The target is an acylphosphatase from Treponema, a member of a family of small enzymes that hydrolyze acyl phosphates. The binding site is a helix bearing aromatic and positively charged side chains, together with the loops beside it. The binder is a helical miniprotein of 66 residues.

Target sequence: MDKETLRALHVIVKGRVQGVGFRYWTRSLAKSLNVKGRVRNLADYSVEIIAEADTDTLGEFVYALKHEHPYARVESLNSEEVRARGYTDFRIEV

Starting binder sequence: MLTDEELRKILRIAMKIMASRGGNFEKIIEEELRDLSPEEKDRIADEFFGGNFVKYLEEGERRLRQ

On the target, the loop G19, V20 and G21 leads into the helix, which presents the rings of Y24 and W25 and the charges of R23, R27 and K31. Another loop supplies H69, P70 and Y71. All structures and binding outcomes here are computed, and none is measured. Each trial makes one mutation in the running best, which at first is the starting binder.

## Trial 1: F25M

Q: What happens when flexible methionine replaces the ring of F25, in the binder's second helix?

A: F25M is predicted to bind about as well as the running best. Both residues lie against target V20 and Y71 and form a backbone hydrogen bond with G19, so methionine seems an adequate nonpolar substitute. Binder E30 also gains a salt bridge to target R23, but the mutation is not kept.

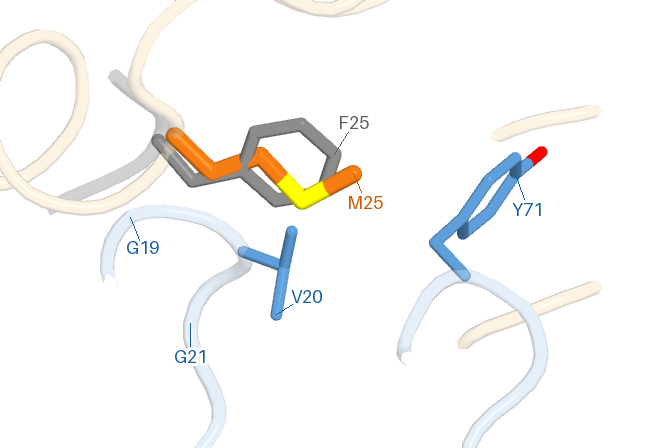
F25M beside target G19, V20, G21 and Y71, with the old side chain gray, the new one orange and the target's residues blue. The close-ups each come from a single predicted structure, whose polar contacts are dashed; the discussion ignores those that don't recur across predictions.

## Trial 2: E26W

Q: Next door on the binder, how does tryptophan fare in place of E26?

A: E26W is predicted to bind far worse. The glutamate rests against target G21 and Y24 and pairs with R23, whereas the variant cannot be placed reliably on the target. Lost charge and added bulk may both contribute.

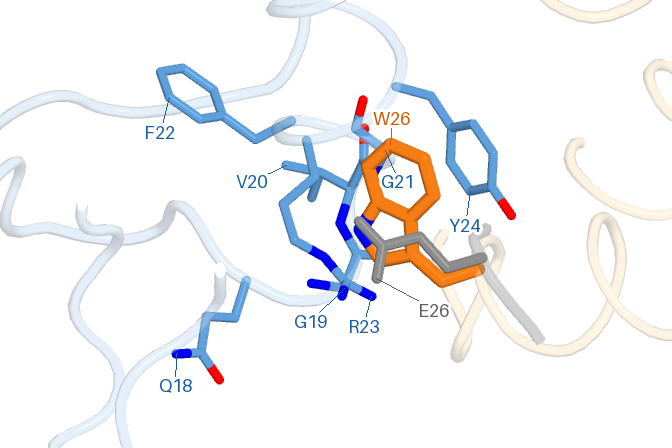
E26W, laid onto the earlier design's pose, near target G21, R23 and Y24.

## Trial 3: N24Q

Q: Does it matter if binder loop residue N24 grows by one carbon?

A: Predicted binding is essentially unchanged with N24Q, and the running best stays. Either amide only grazes target G19. Binder F25 picks up a contact with target G21, without evident benefit.

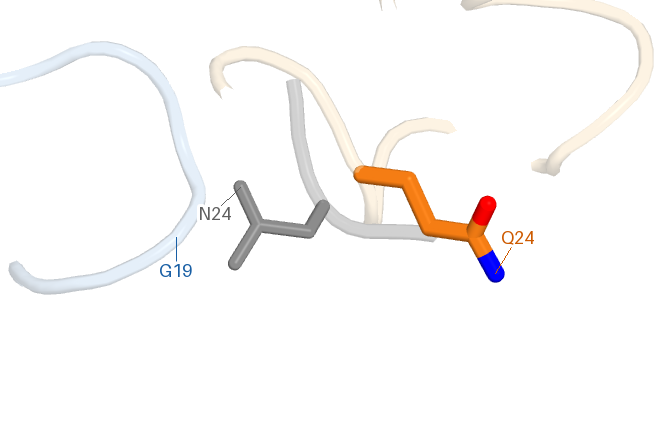
N24Q beside target G19.

## Trial 4: D42E

Q: What does a longer acid do at D42, in the binder's third helix?

A: D42E is predicted to bind about equally well and is set aside. Aspartate forms a salt bridge with target R27, while glutamate simply leans against it. This suggests that the bridge is dispensable, at least while the negative charge remains nearby.

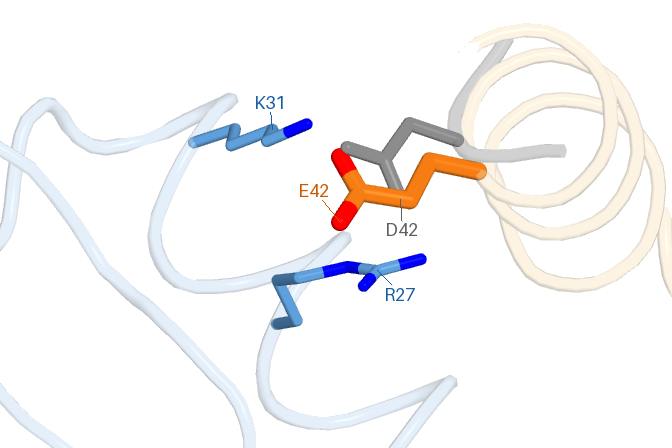
D42E with target R27 and K31.

## Trial 5: N24F

Q: What if the binder's loop carries an aromatic ring at position 24?

A: N24F makes no appreciable difference to predicted binding, so asparagine stays. The ring merely brushes target G19, as the amide does, and binder F25 again gains contact with target G21. There seems to be little here for a side chain to grip.

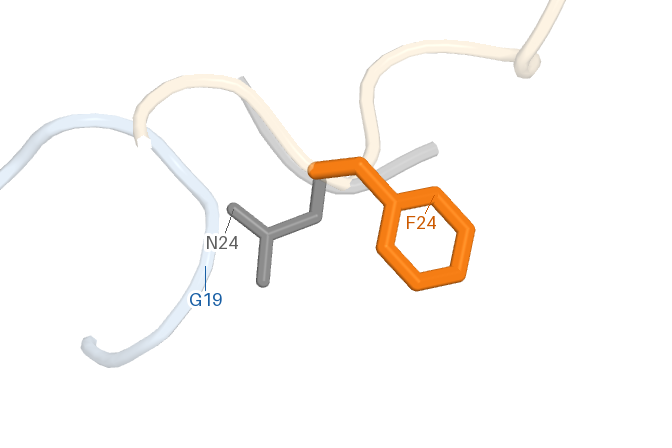
N24F beside target G19.

## Trial 6: D46K

Q: What follows from reversing the charge of D46, in the binder's third helix?

A: With D46K, the design is predicted to bind far worse. Aspartate pairs with target R27 and K31, and the lysine variant has no dependable bound structure. The likely cause is that attraction to this positive patch turns into repulsion.

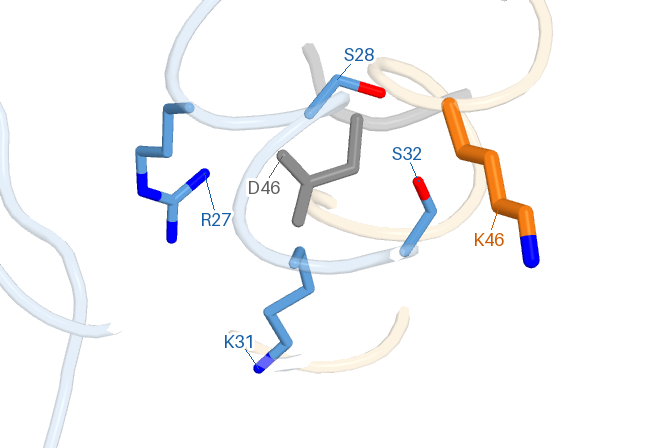
D46K near target R27, S28 and K31.

## Trial 7: I29K

Q: How does the binder respond to lysine at I29, in its second helix?

A: I29K is predicted to bind much worse. Isoleucine has no consistent contact with the target, so contacts do not explain why the variant lacks a convincing placement. Perhaps a charge here disturbs the binder's own hydrophobic packing.

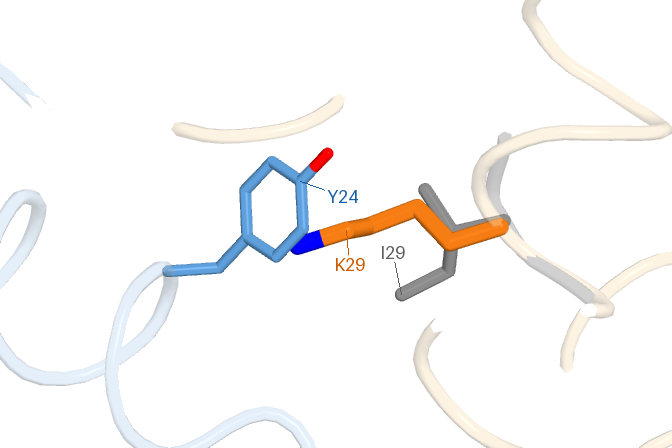
I29K, superimposed on the earlier design's pose, near target Y24.

## Trial 8: A45L

Q: What comes of enlarging A45, in the binder's third helix, to leucine?

A: A45L is predicted to bind better and becomes the running best. Both residues touch target Y24, so the partner is unchanged. Leucine probably covers more of the tyrosine ring than alanine's methyl group can, shielding more nonpolar surface from water.

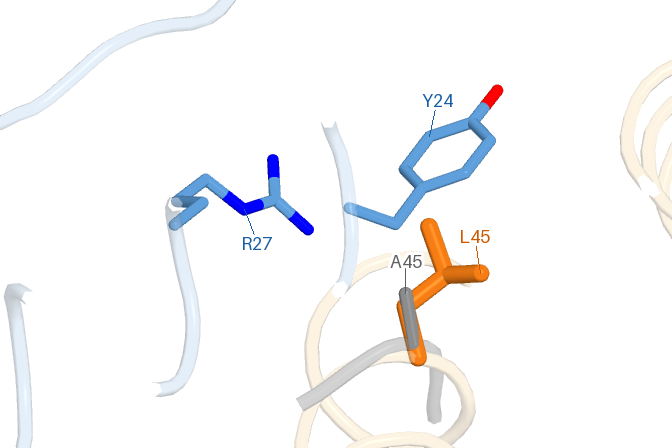
A45L with target Y24 and R27.

## Trial 9: F49Q

Q: One turn along that binder helix, what does glutamine do in place of F49?

A: The F49Q variant is predicted to bind far worse. Phenylalanine nestles against target G21, Y24 and W25, and without it no trustworthy complex emerges. A polar amide is presumably a poor match for this aromatic surface.

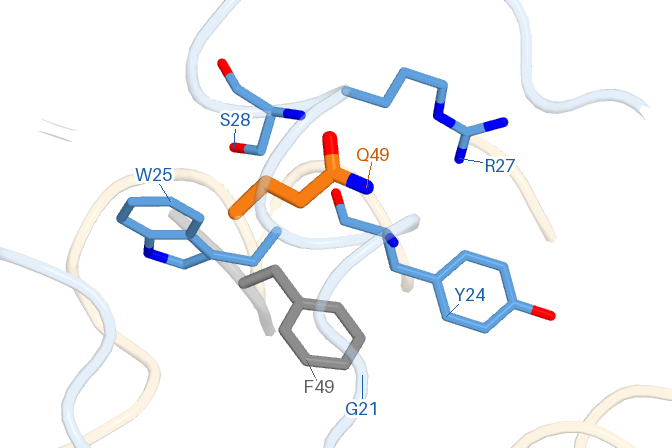
F49Q, laid onto the earlier design's pose, among target G21, Y24 and W25.

## Trial 10: L57Y

Q: How does tyrosine compare with L57, in the binder's fourth helix?

A: L57Y is predicted to bind much worse. Leucine sits against target Y71, while the variant's position on the target is uncertain. Aromatic rings can stack well, but this one may be too large or rigid for the space, or leave its hydroxyl without a partner.

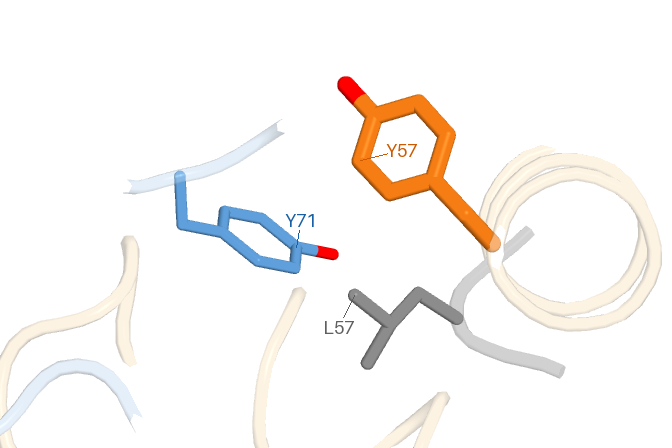
L57Y beside target Y71.

## Trial 11: E26T

Q: What if binder E26 becomes a small polar residue, threonine?

A: Far worse binding is predicted for E26T. In the running best, glutamate touches target G21 and Y24, hydrogen bonds to the G21 backbone and pairs with R23. The variant finds no reliable placement. Since small and large replacements both fare badly, the missing charge is a likelier shared cause than bulk.

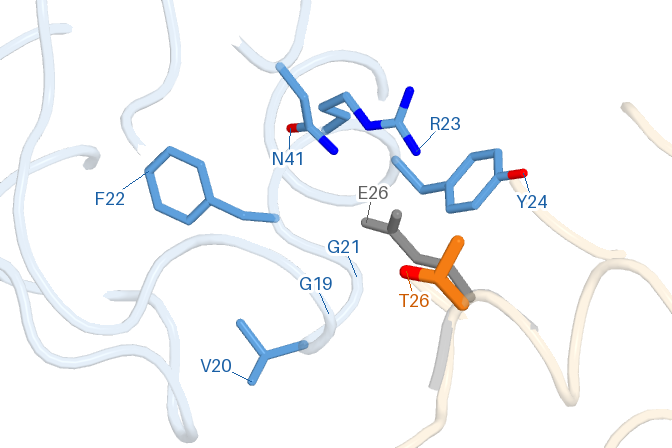
E26T, overlaid on the earlier design's pose, near target G21, R23 and Y24.

## Trial 12: F53M

Q: What is the effect of methionine at F53, in the binder's fourth helix?

A: F53M is predicted to bind better, and it joins A45L in the running best. Phenylalanine meets target W25, H69 and P70. Methionine keeps H69 and P70, gives up W25 and reaches Y71. Its flexible chain may follow the contour of this target loop more closely than a flat ring does.

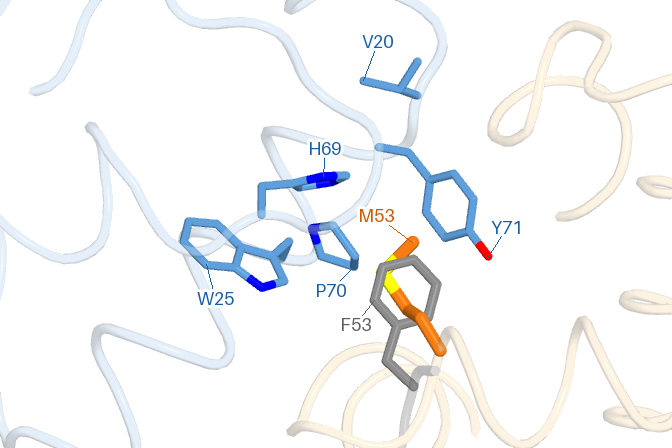
F53M with target W25, H69, P70 and Y71.

## Trial 13: D46P

Q: How does proline fare at binder D46?

A: D46P is predicted to bind far worse. The aspartate now pairs with target K31, and the variant yields no credible bound arrangement. Proline removes the charge and also tends to disrupt helices, and this trial cannot separate those effects.

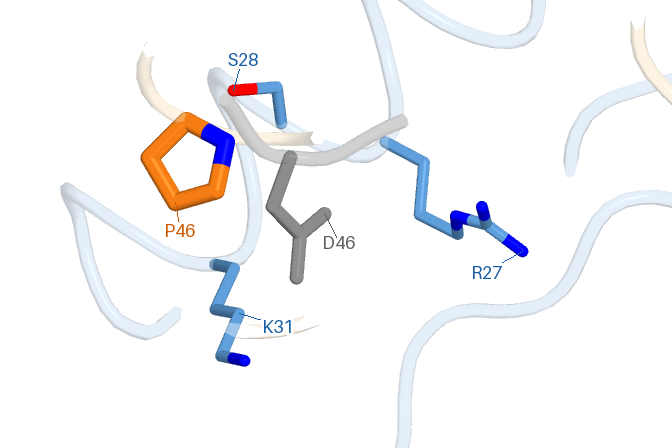
D46P near target R27, S28 and K31.

## Trial 14: E26N

Q: And if binder E26 becomes asparagine, a shorter amide?

A: The design is predicted to bind much worse with E26N. Glutamate's contacts with target G21, Y24 and R23 give way to an uncertain placement. An amide can form hydrogen bonds but not a salt bridge, which again points to the charge facing R23.

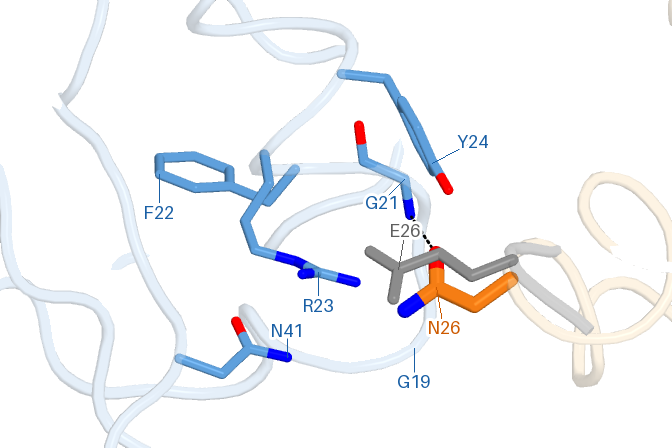
E26N near target G21, R23 and Y24.

## Trial 15: E26D

Q: What happens when binder E26 is shortened to aspartate?

A: E26D is predicted to bind better and is carried forward with A45L/F53M. Aspartate retains the salt bridge to target R23 and the contact with Y24, touches G19 and hydrogen bonds to the G21 backbone. Binder I29 now meets target Y24 as well. The shorter acid may draw the helix closer, and its contrast with similarly sized asparagine argues that charge is central.

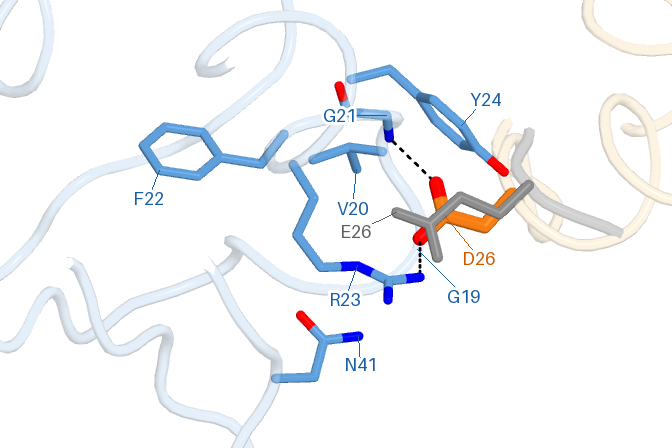
E26D with target G19, G21, R23 and Y24.

## Trial 16: F49Q

Q: How does F49Q behave now that the binder carries E26D/A45L/F53M?

A: Once more, F49Q is predicted to bind far worse. The ring still lies against target G21, Y24 and W25, and the glutamine variant still cannot be positioned with confidence. Gains elsewhere apparently do not make up for it.

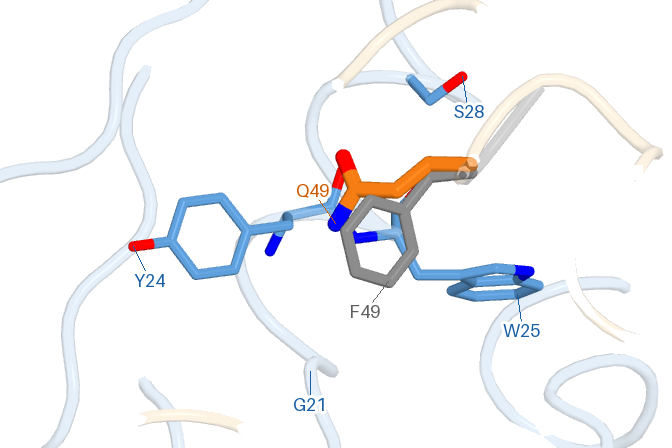
F49Q, superimposed on the earlier design's pose, near target G21, Y24, W25 and S28.

## Trial 17: D42E

Q: What does D42E do in the present binder?

A: It is predicted to bind neither better nor worse, so aspartate stays. Aspartate pairs with target R27, while glutamate reaches both R27 and K31. The added salt bridge may gain little because water competes for these charges and a longer side chain costs more to hold still.

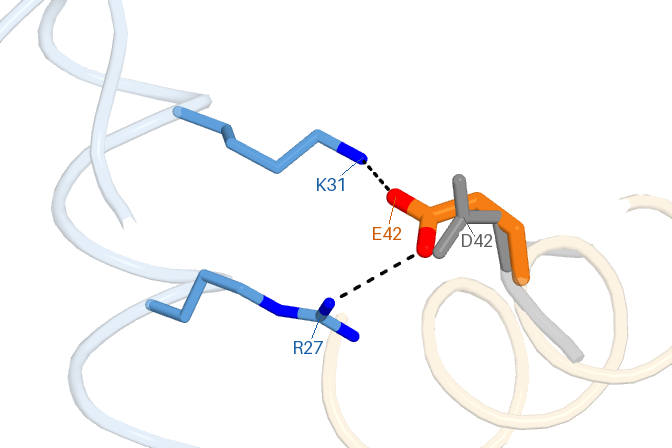
D42E beside target R27 and K31.

## Trial 18: E30S

Q: What results from serine at E30, in the binder's second helix?

A: E30S is predicted to bind worse. Glutamate only skims target R23 and Y24, and serine makes no lasting contact. Such light contact explains little, but longer-range attraction to R23 or serine's weaker preference for helices could account for the difference.

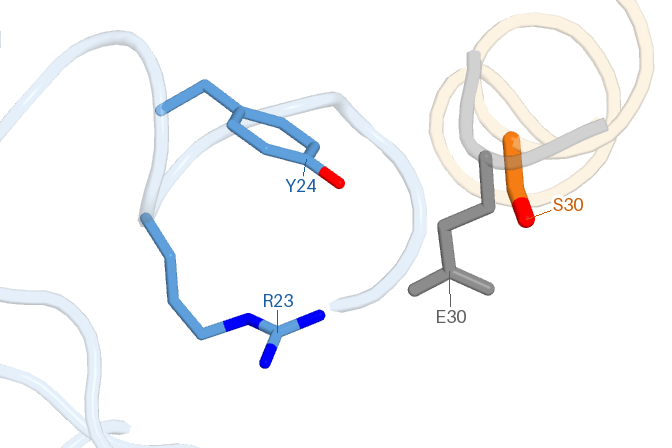
E30S near target R23 and Y24.

## Trial 19: F25I

Q: How does branched isoleucine compare with binder F25?

A: Worse binding is predicted for F25I, and phenylalanine stays. The backbone hydrogen bond to target G19 and the contact with V20 survive, but the contact with Y71 is lost. Methionine preserves that contact in trial 1, so reach seems to matter more than aromatic character.

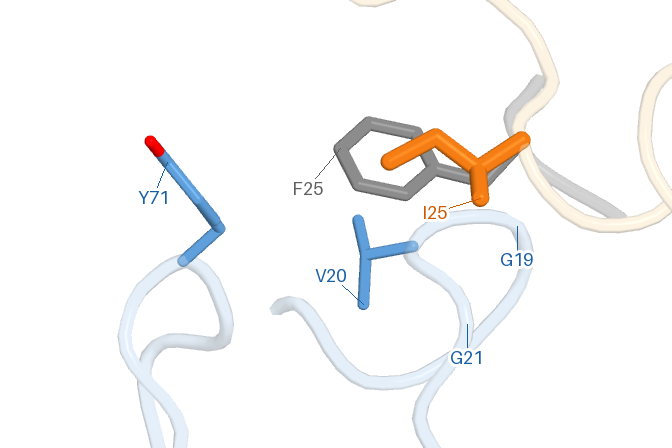
F25I with target G19, V20 and Y71.

## What the target wants

The best design overall carries E26D/A45L/F53M. It is predicted to bind far better than the starting binder, and its interface is modelled with confidence.

Final binder sequence: MLTDEELRKILRIAMKIMASRGGNFDKIIEEELRDLSPEEKDRILDEFFGGNMVKYLEEGERRLRQ

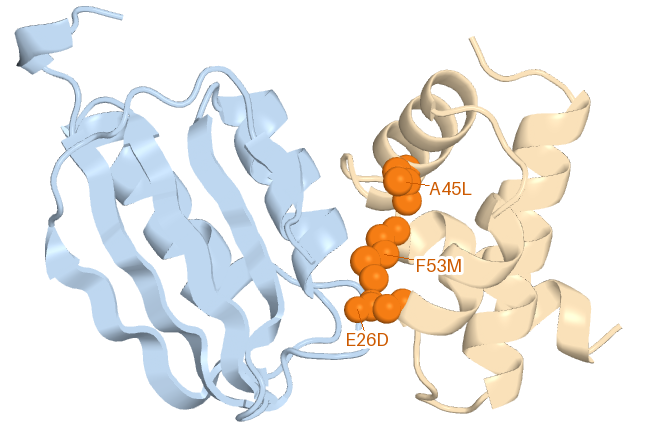
The whole final complex, with the target pale blue, the binder pale orange and the side chains of E26D/A45L/F53M as orange spheres.

The predictions favor a binder that covers the target's aromatic surface with nonpolar side chains. Binder F49 lies against target Y24 and W25, with binder I29 and L45 also meeting Y24, and leucine is preferred to alanine at 45. Binder M53, V54 and L57 line the target loop from H69 to Y71, where methionine is preferred to phenylalanine at 53 and leucine to tyrosine at 57. Position 54 is untested. Binder position 25 appears to need a nonpolar side chain long enough to reach target Y71 while its backbone bonds to G19.

Around this patch, the predictions favor acids facing the target's positive charges, above all aspartate at binder 26 for target R23 and at binder 46 for target K31. Either acid serves at binder 42, glutamate is preferred to serine at 30, and loop position 24 tolerates both replacements tried. The predictions argue against neutral residues at binder 26, lysine or proline at 46, lysine at 29, a polar amide at 49, a bulky ring at 57 and a short, branched side chain at 25.